An arginine sits midway along one helical face of tubulin-specific chaperone A from Exobasidiomycetes, with a hydrophobic patch to one side and a cluster of acids to the other. That face was the site for a 68-residue minibinder. All structures here were computed, so read every binding effect as a prediction, not a measurement.

Target sequence: MSDEKSTKRQLTIKTGVVKRLVKEEKSYVKEAQEQEARVAKTEADGKEEWEVKKQKEVLQDCLQMIPDCKKRLEAAVADLQNILEGLEGDIAESDEAKAARDAIESSKAQ

Starting binder: SQALIDAVLETARQNAGNDTKIQEAIYEMMQAMPESEVEAALAEIFRELRKIRRAYVKRMKALGLYNQ

The arginine is the target's R20. In the starting model, the binder's helix 2 covered target R9, I13 and V17, while helix 3 ran from R20 toward target Y28 and M65. In each round, a script made changes to the incumbent, the best binder so far.

## Round 1: Positions 16, 31, 53 and 58

The model suggested that A16D/Q31R/R53P/K58R left affinity far lower than before. No reliable pose emerged. The binder's A16, Q31 and K58 had only grazed the target, while its R53 had rested against target R72. Proline lacks the backbone NH that a helix needs, so disruption of helix 3 is a plausible cause, though it was not tested alone.

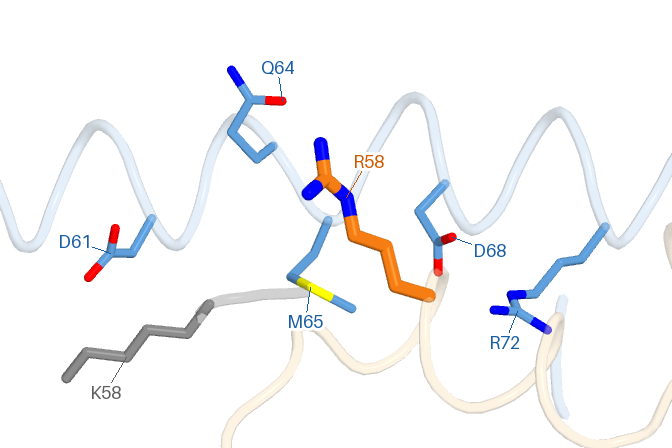
K58R overlaid on the earlier pose near target D61, Q64 and M65, with the old side chain gray, the new one orange and target residues blue. The close-ups each come from a single predicted structure, whose polar contacts are dashed; the discussion ignores those that don't recur across predictions.

## Round 2: Positions 2, 20, 38 and 66

Q2R/T20E/V38H/Y66L was expected to improve binding, and the variant became the incumbent. The binder's H38 met target I13, where valine had made no steady contact, and L66 brushed target Q64, where tyrosine had brushed D68. Its R2 and E20 had no lasting partners. The pose also shifted, so no single change can take the credit.

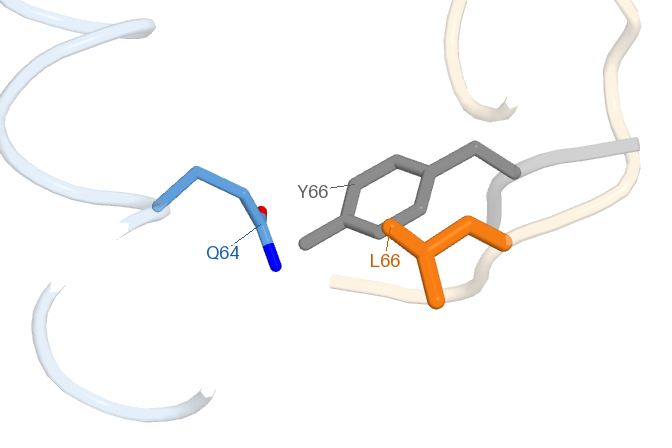
Y66L near target Q64, with the old binder overlaid on the new pose.

## Round 3: Arginine at 23

Modeling suggested that, upon Q23R, the binder lost much of its affinity. The helix 2 glutamine had lain against target A76 and hydrogen-bonded to D79. The arginine turned up in a different pose altogether, against target V29, K30 and Q33. A long, positive side chain may be hard to accommodate near the site's own arginines and lysines.

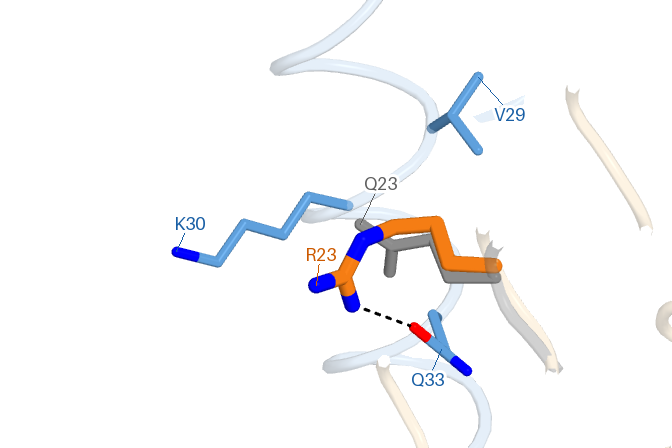
Q23R near target V29, K30 and Q33, with the old binder overlaid on the new pose.

## Round 4: Tryptophan at 46

The model put affinity higher than before with F46W, and this became the incumbent. The phenylalanine on helix 3 had contacted target R20, L21 and E24, whereas the larger ring lay against target K23 and S27. The pose shifted, and the binder's D19 formed salt bridges with target R20 and R72. The benefit may have come from that repositioning as much as from the ring itself.

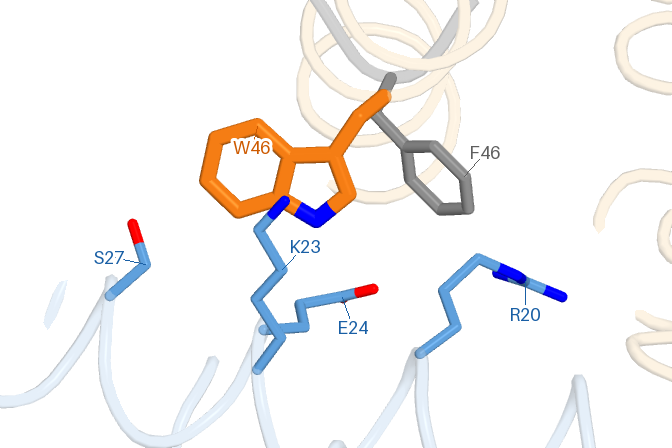
F46W among target R20, K23, E24 and S27, with the old binder overlaid on the new pose.

## Round 5: Positions 20, 22, 23 and 54

E20A/I22V/Q23N/R54Y was expected to weaken binding. Alanine removed the salt bridge that the binder's E20 had by now formed with target K14. Tyrosine at 54 kept contact with target M65 but gave up the bridge to E31. The binder's N23 still hydrogen-bonded to target R20, and V22 remained marginal. The lost charge pairs may have contributed, but the changes cannot be separated.

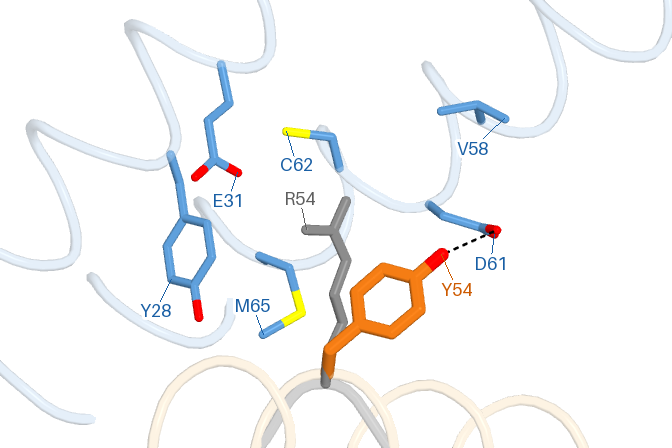
R54Y near target E31, D61 and M65.

## Round 6: Positions 20, 24, 50 and 53

Upon E20A/E24K/R50A/R53Y, the modeled binder lost affinity. Its salt bridges to target K14, R9, E31 and D68, respectively, disappeared, and the pose shifted. The binder's Y53 still covered target M65 and hydrogen-bonded to D68, but its A20 and K24 found no steady partners. Placing a lysine where an acid had paired with target R9 probably did not help.

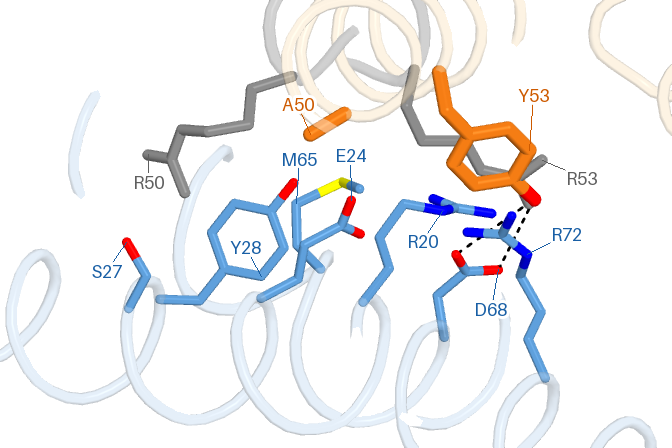
R53Y and R50A near target E24, Y28, M65 and D68.

## Round 7: Positions 27, 57, 61 and 68

The model suggested that Y27F/V57H/K61H/Q68T left affinity about where it was, so the incumbent stayed. The binder's F27 covered target R9, T12 and I13 just as tyrosine had, suggesting that the hydroxyl was dispensable. Its H57 reached beyond target M65 to Q64 and D68, while H61 lost lysine's hydrogen bond to Q64 and T68 made no steady contact.

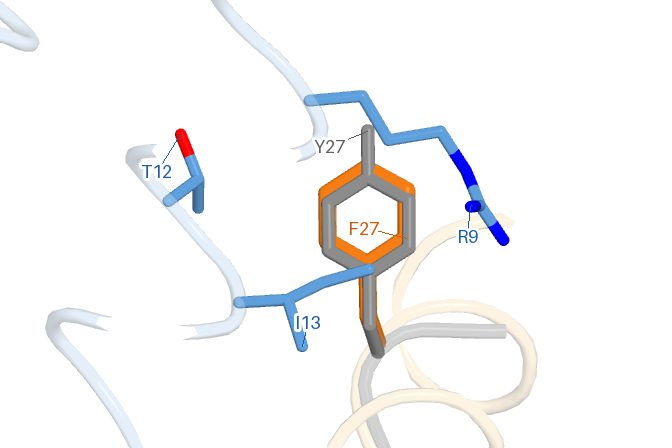
Y27F beside target R9, T12 and I13.

## Round 8: Positions 20, 49, 53 and 61

E20H/L49E/R53E/K61R was expected to weaken binding sharply. The binder's H20 lost the link to target K14, and its R61 lay against target Q64 without lysine's hydrogen bond. On helix 3, E49 replaced leucine's packing on target R20 with salt bridges to R20 and R72, while E53 sat near target D68, an acid that arginine had paired with. The pose shifted, and the new bridges apparently could not offset what was lost.

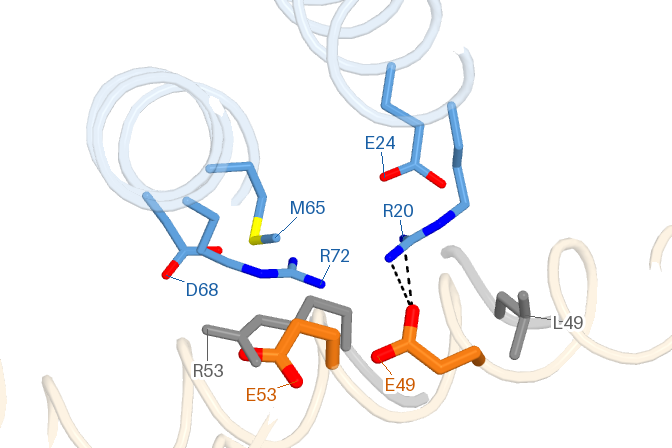
R53E and L49E near target R20, D68 and R72.

## Round 9: Positions 27, 46, 50 and 61

Modeling suggested that, with Y27F/W46D/R50D/K61Y, the binder roughly retained its affinity. Its D46 exchanged ring packing for salt bridges with target R20 and K23, so an acid could apparently stand in for an aromatic beside these basic residues. The binder's D50 lost the bridge to target E31 but hydrogen-bonded to Y28. Its F27 kept the same neighbors, and Y61 leaned on target Q64.

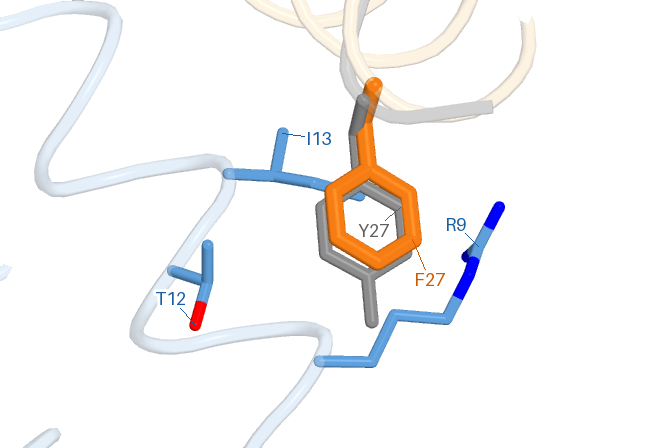
Y27F against target R9, T12 and I13.

## Round 10: Positions 23, 30, 53 and 61

The model left affinity essentially unchanged after Q23D/M30K/R53E/K61R. The binder's D23 gave up contact with target I13 and G16 but turned a hydrogen bond with R20 into a salt bridge. Its K30 stayed clear of the interface, and R61 touched target Q64. This time the binder's E53 paired with target R20 and R72. In round 8, E49 had taken those partners, which may explain part of the difference.

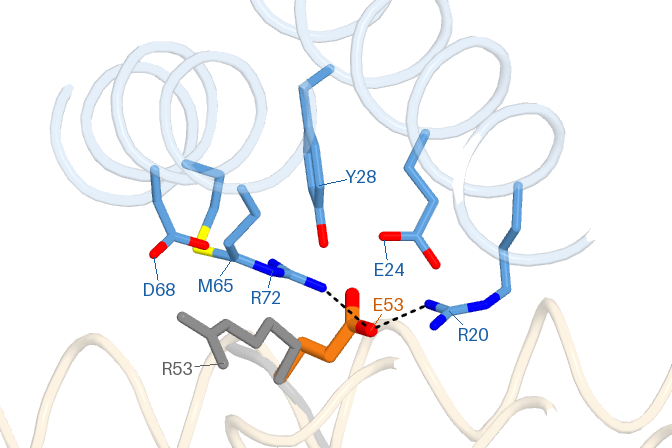
R53E near target R20, E24, D68 and R72.

## Round 11: Positions 20, 23, 24 and 49

E20F/Q23F/E24K/L49M was expected to weaken binding greatly. The model could not place the binder with confidence. The original helix 2 residues had made polar contacts with target K14, R20 and R9, which two phenylalanines and a lysine could not reproduce. Methionine also replaced the leucine that had packed against target R20. Without a pose, the cause remained uncertain.

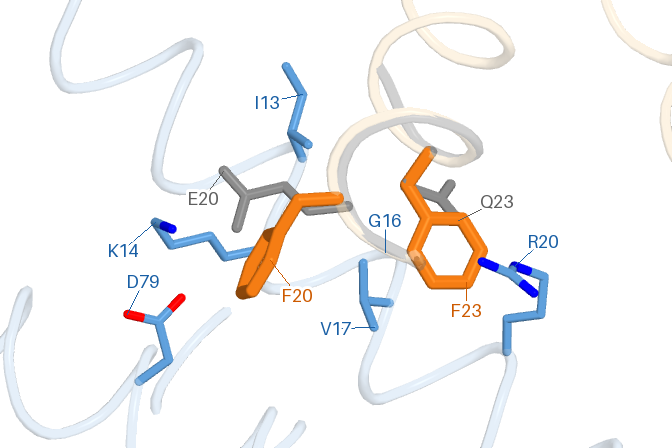
Q23F and E20F overlaid on the earlier pose near target K14, V17 and R20.

## Round 12: Positions 20, 49, 53 and 54

Modeling suggested that, upon E20P/L49V/R53S/R54Q, the binder lost a great deal of affinity. It adopted a different pose in which none of the new residues held a steady contact. Proline may have disturbed helix 2, while the shorter helix 3 side chains gave up packing on target R20 and M65 and salt bridges to D68 and E31.

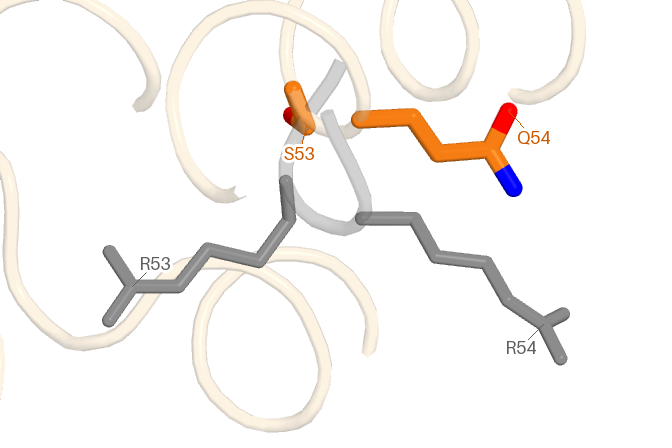
R53S and R54Q, with the old binder overlaid on the new pose and no target residue close enough to draw.

## Round 13: Positions 23, 45, 46 and 67

The model suggested that Q23D/I45V/W46F/N67P raised affinity, making this the new incumbent. The binder's D23 again bridged to target R20 while touching V17. Its restored F46 packed against target R20 and K23, where tryptophan had covered K23 and S27. Its V45 and P67 made no steady contact. Surrounding the target's R20 with both charge and packing may have helped, although Q23D had brought no net gain in round 10's combination.

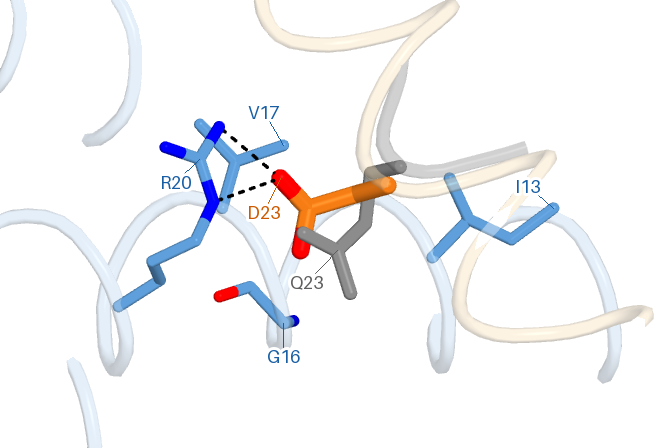
Q23D near target I13, G16, V17 and R20.

## Round 14: Positions 20, 46, 54 and 61

E20T/F46Y/R54H/K61R was expected to leave binding much as it was. The binder's T20 replaced the salt bridge to target K14 with a hydrogen bond, and its H54 kept contact with target M65 while losing E31. Its Y46 and R61 preserved their predecessors' contacts. Neither lost bridge appeared essential in this setting.

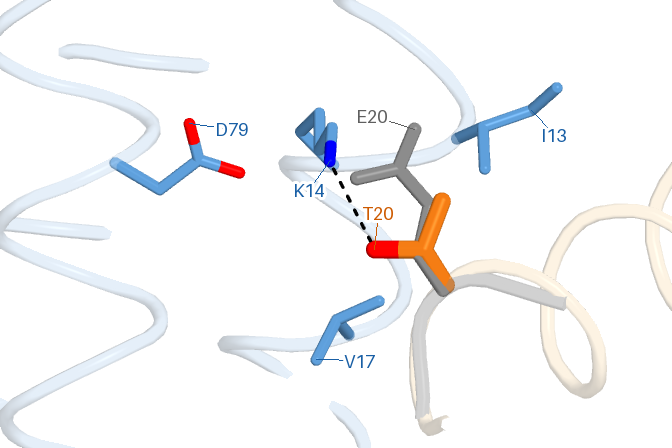
E20T near target I13, K14 and D79.

## Round 15: Positions 27, 46, 53 and 54

With Y27K/F46L/R53A/R54W, the modeled binder lost much of its affinity. No dependable pose was found. The changes removed the rings covering target I13 and R20, along with the arginines flanking target M65. Lysine at 27 would also have brought positive charge toward target R9. Any of these could have contributed.

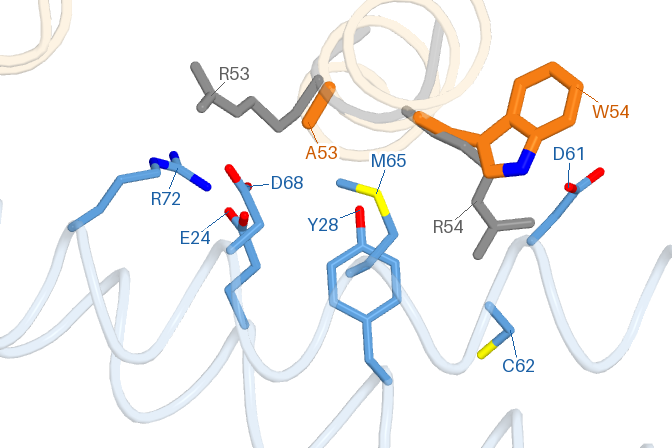
R54W and R53A overlaid on the earlier pose near target Y28, M65 and D68.

## Round 16: Positions 6, 20, 23 and 53

The model suggested that D6N/E20T/D23N/R53E left affinity near its previous level. The binder's N23 hydrogen-bonded to target R20 and the G16 backbone, its T20 hydrogen-bonded to target K14, and its N6 stayed out of contact. Its E53 traded target D68 for R20 and R72, perhaps compensating for the bridges lost on helix 2. With oppositely charged target residues nearby, position 53 could apparently use either sign.

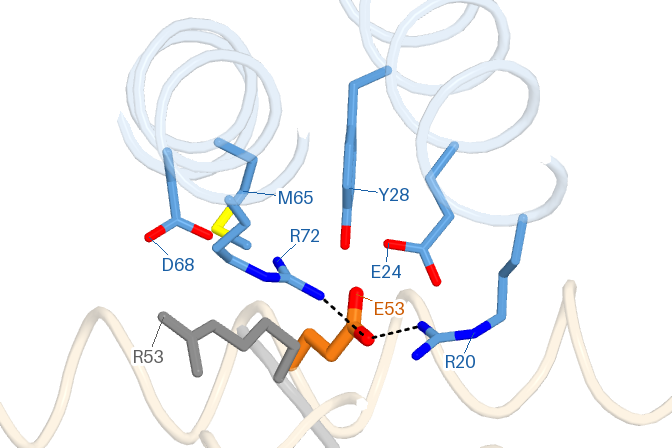
R53E among target R20, E24, D68 and R72.

## Round 17: Tryptophan at 20

E20W was expected to leave binding about as it was. The glutamate had bridged to target K14 but also sat near the like-charged target D79. Tryptophan gave up both interactions and spread across target Q10, I13 and K14. The added packing and relief from repulsion plausibly balanced the lost bridge.

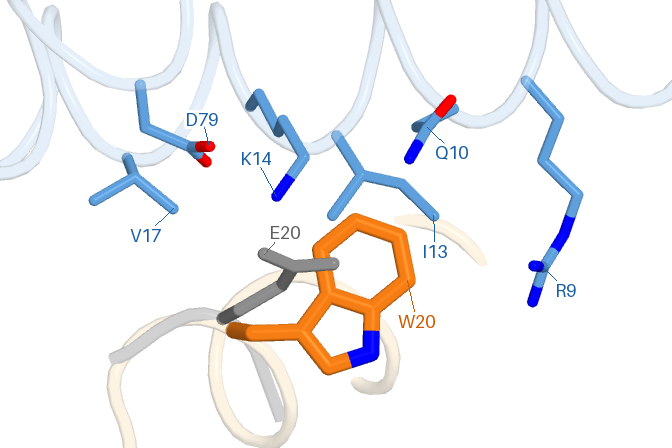
E20W near target Q10, I13, K14 and D79.

## Round 18: Positions 15, 17, 55 and 66

Modeling suggested that, upon N15H/G17D/A55D/L66Y, the binder kept about the same affinity. Its positions 15, 17 and 55 had no steady target contact before or after. Its Y66, in the terminal loop, added a hydrogen bond to target D68. Such an exposed bond competes with water, which may be why it made little difference.

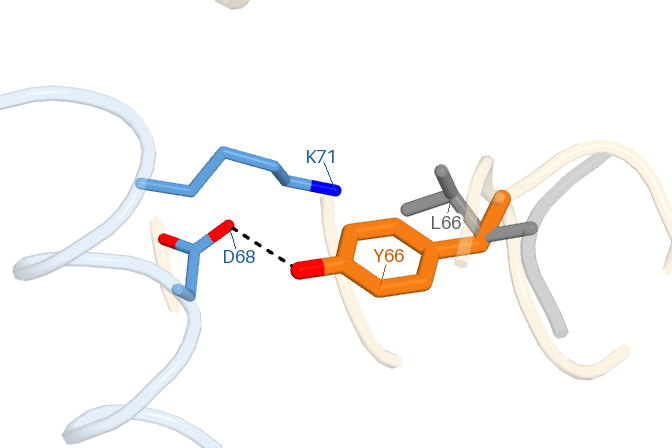
L66Y near target D68 and K71.

## What the predictions favor

The best design came from round 13, with a confidently modeled interface and predicted binding far better than the start. It carried Q2R/T20E/Q23D/V38H/I45V/Y66L/N67P, position 46 having returned to phenylalanine.

Final binder: SRALIDAVLETARQNAGNDEKIDEAIYEMMQAMPESEHEAALAEVFRELRKIRRAYVKRMKALGLLPQ

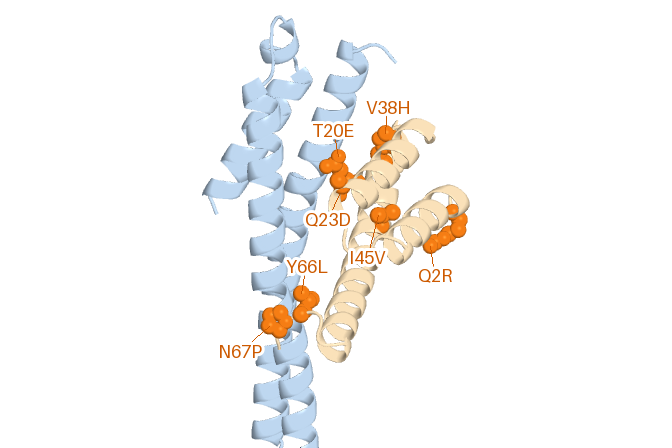
The final complex, with the target pale blue, the binder pale orange and side chains that differ from the start shown as orange spheres.

The predictions favor a binder built around the target's R20, with an acid at 19, an acid or small amide at 23, and packing from L49 and an aromatic at 46. Aspartate at 46 was also tolerated in one combination. Every variant that replaced L49 fared much worse, though always alongside other changes.

On helix 2, they favor tyrosine or phenylalanine at 27 over target T12 and I13, with acids at 24 and 28 facing target R9. Position 20 can meet target K14 with glutamate, threonine or tryptophan. On helix 3, the best design used R50, R53, R54, V57, K58 and K61 to cover the stretch around target Y28, E31, D61, Q64, M65 and D68. Individual charges there were negotiable when the replacements kept some contact.

They argue against arginine at 23 and, less certainly because the changes came in groups, against lysine at 24 or 27, proline within the contacting helices, and stripping position 53 down to alanine or serine.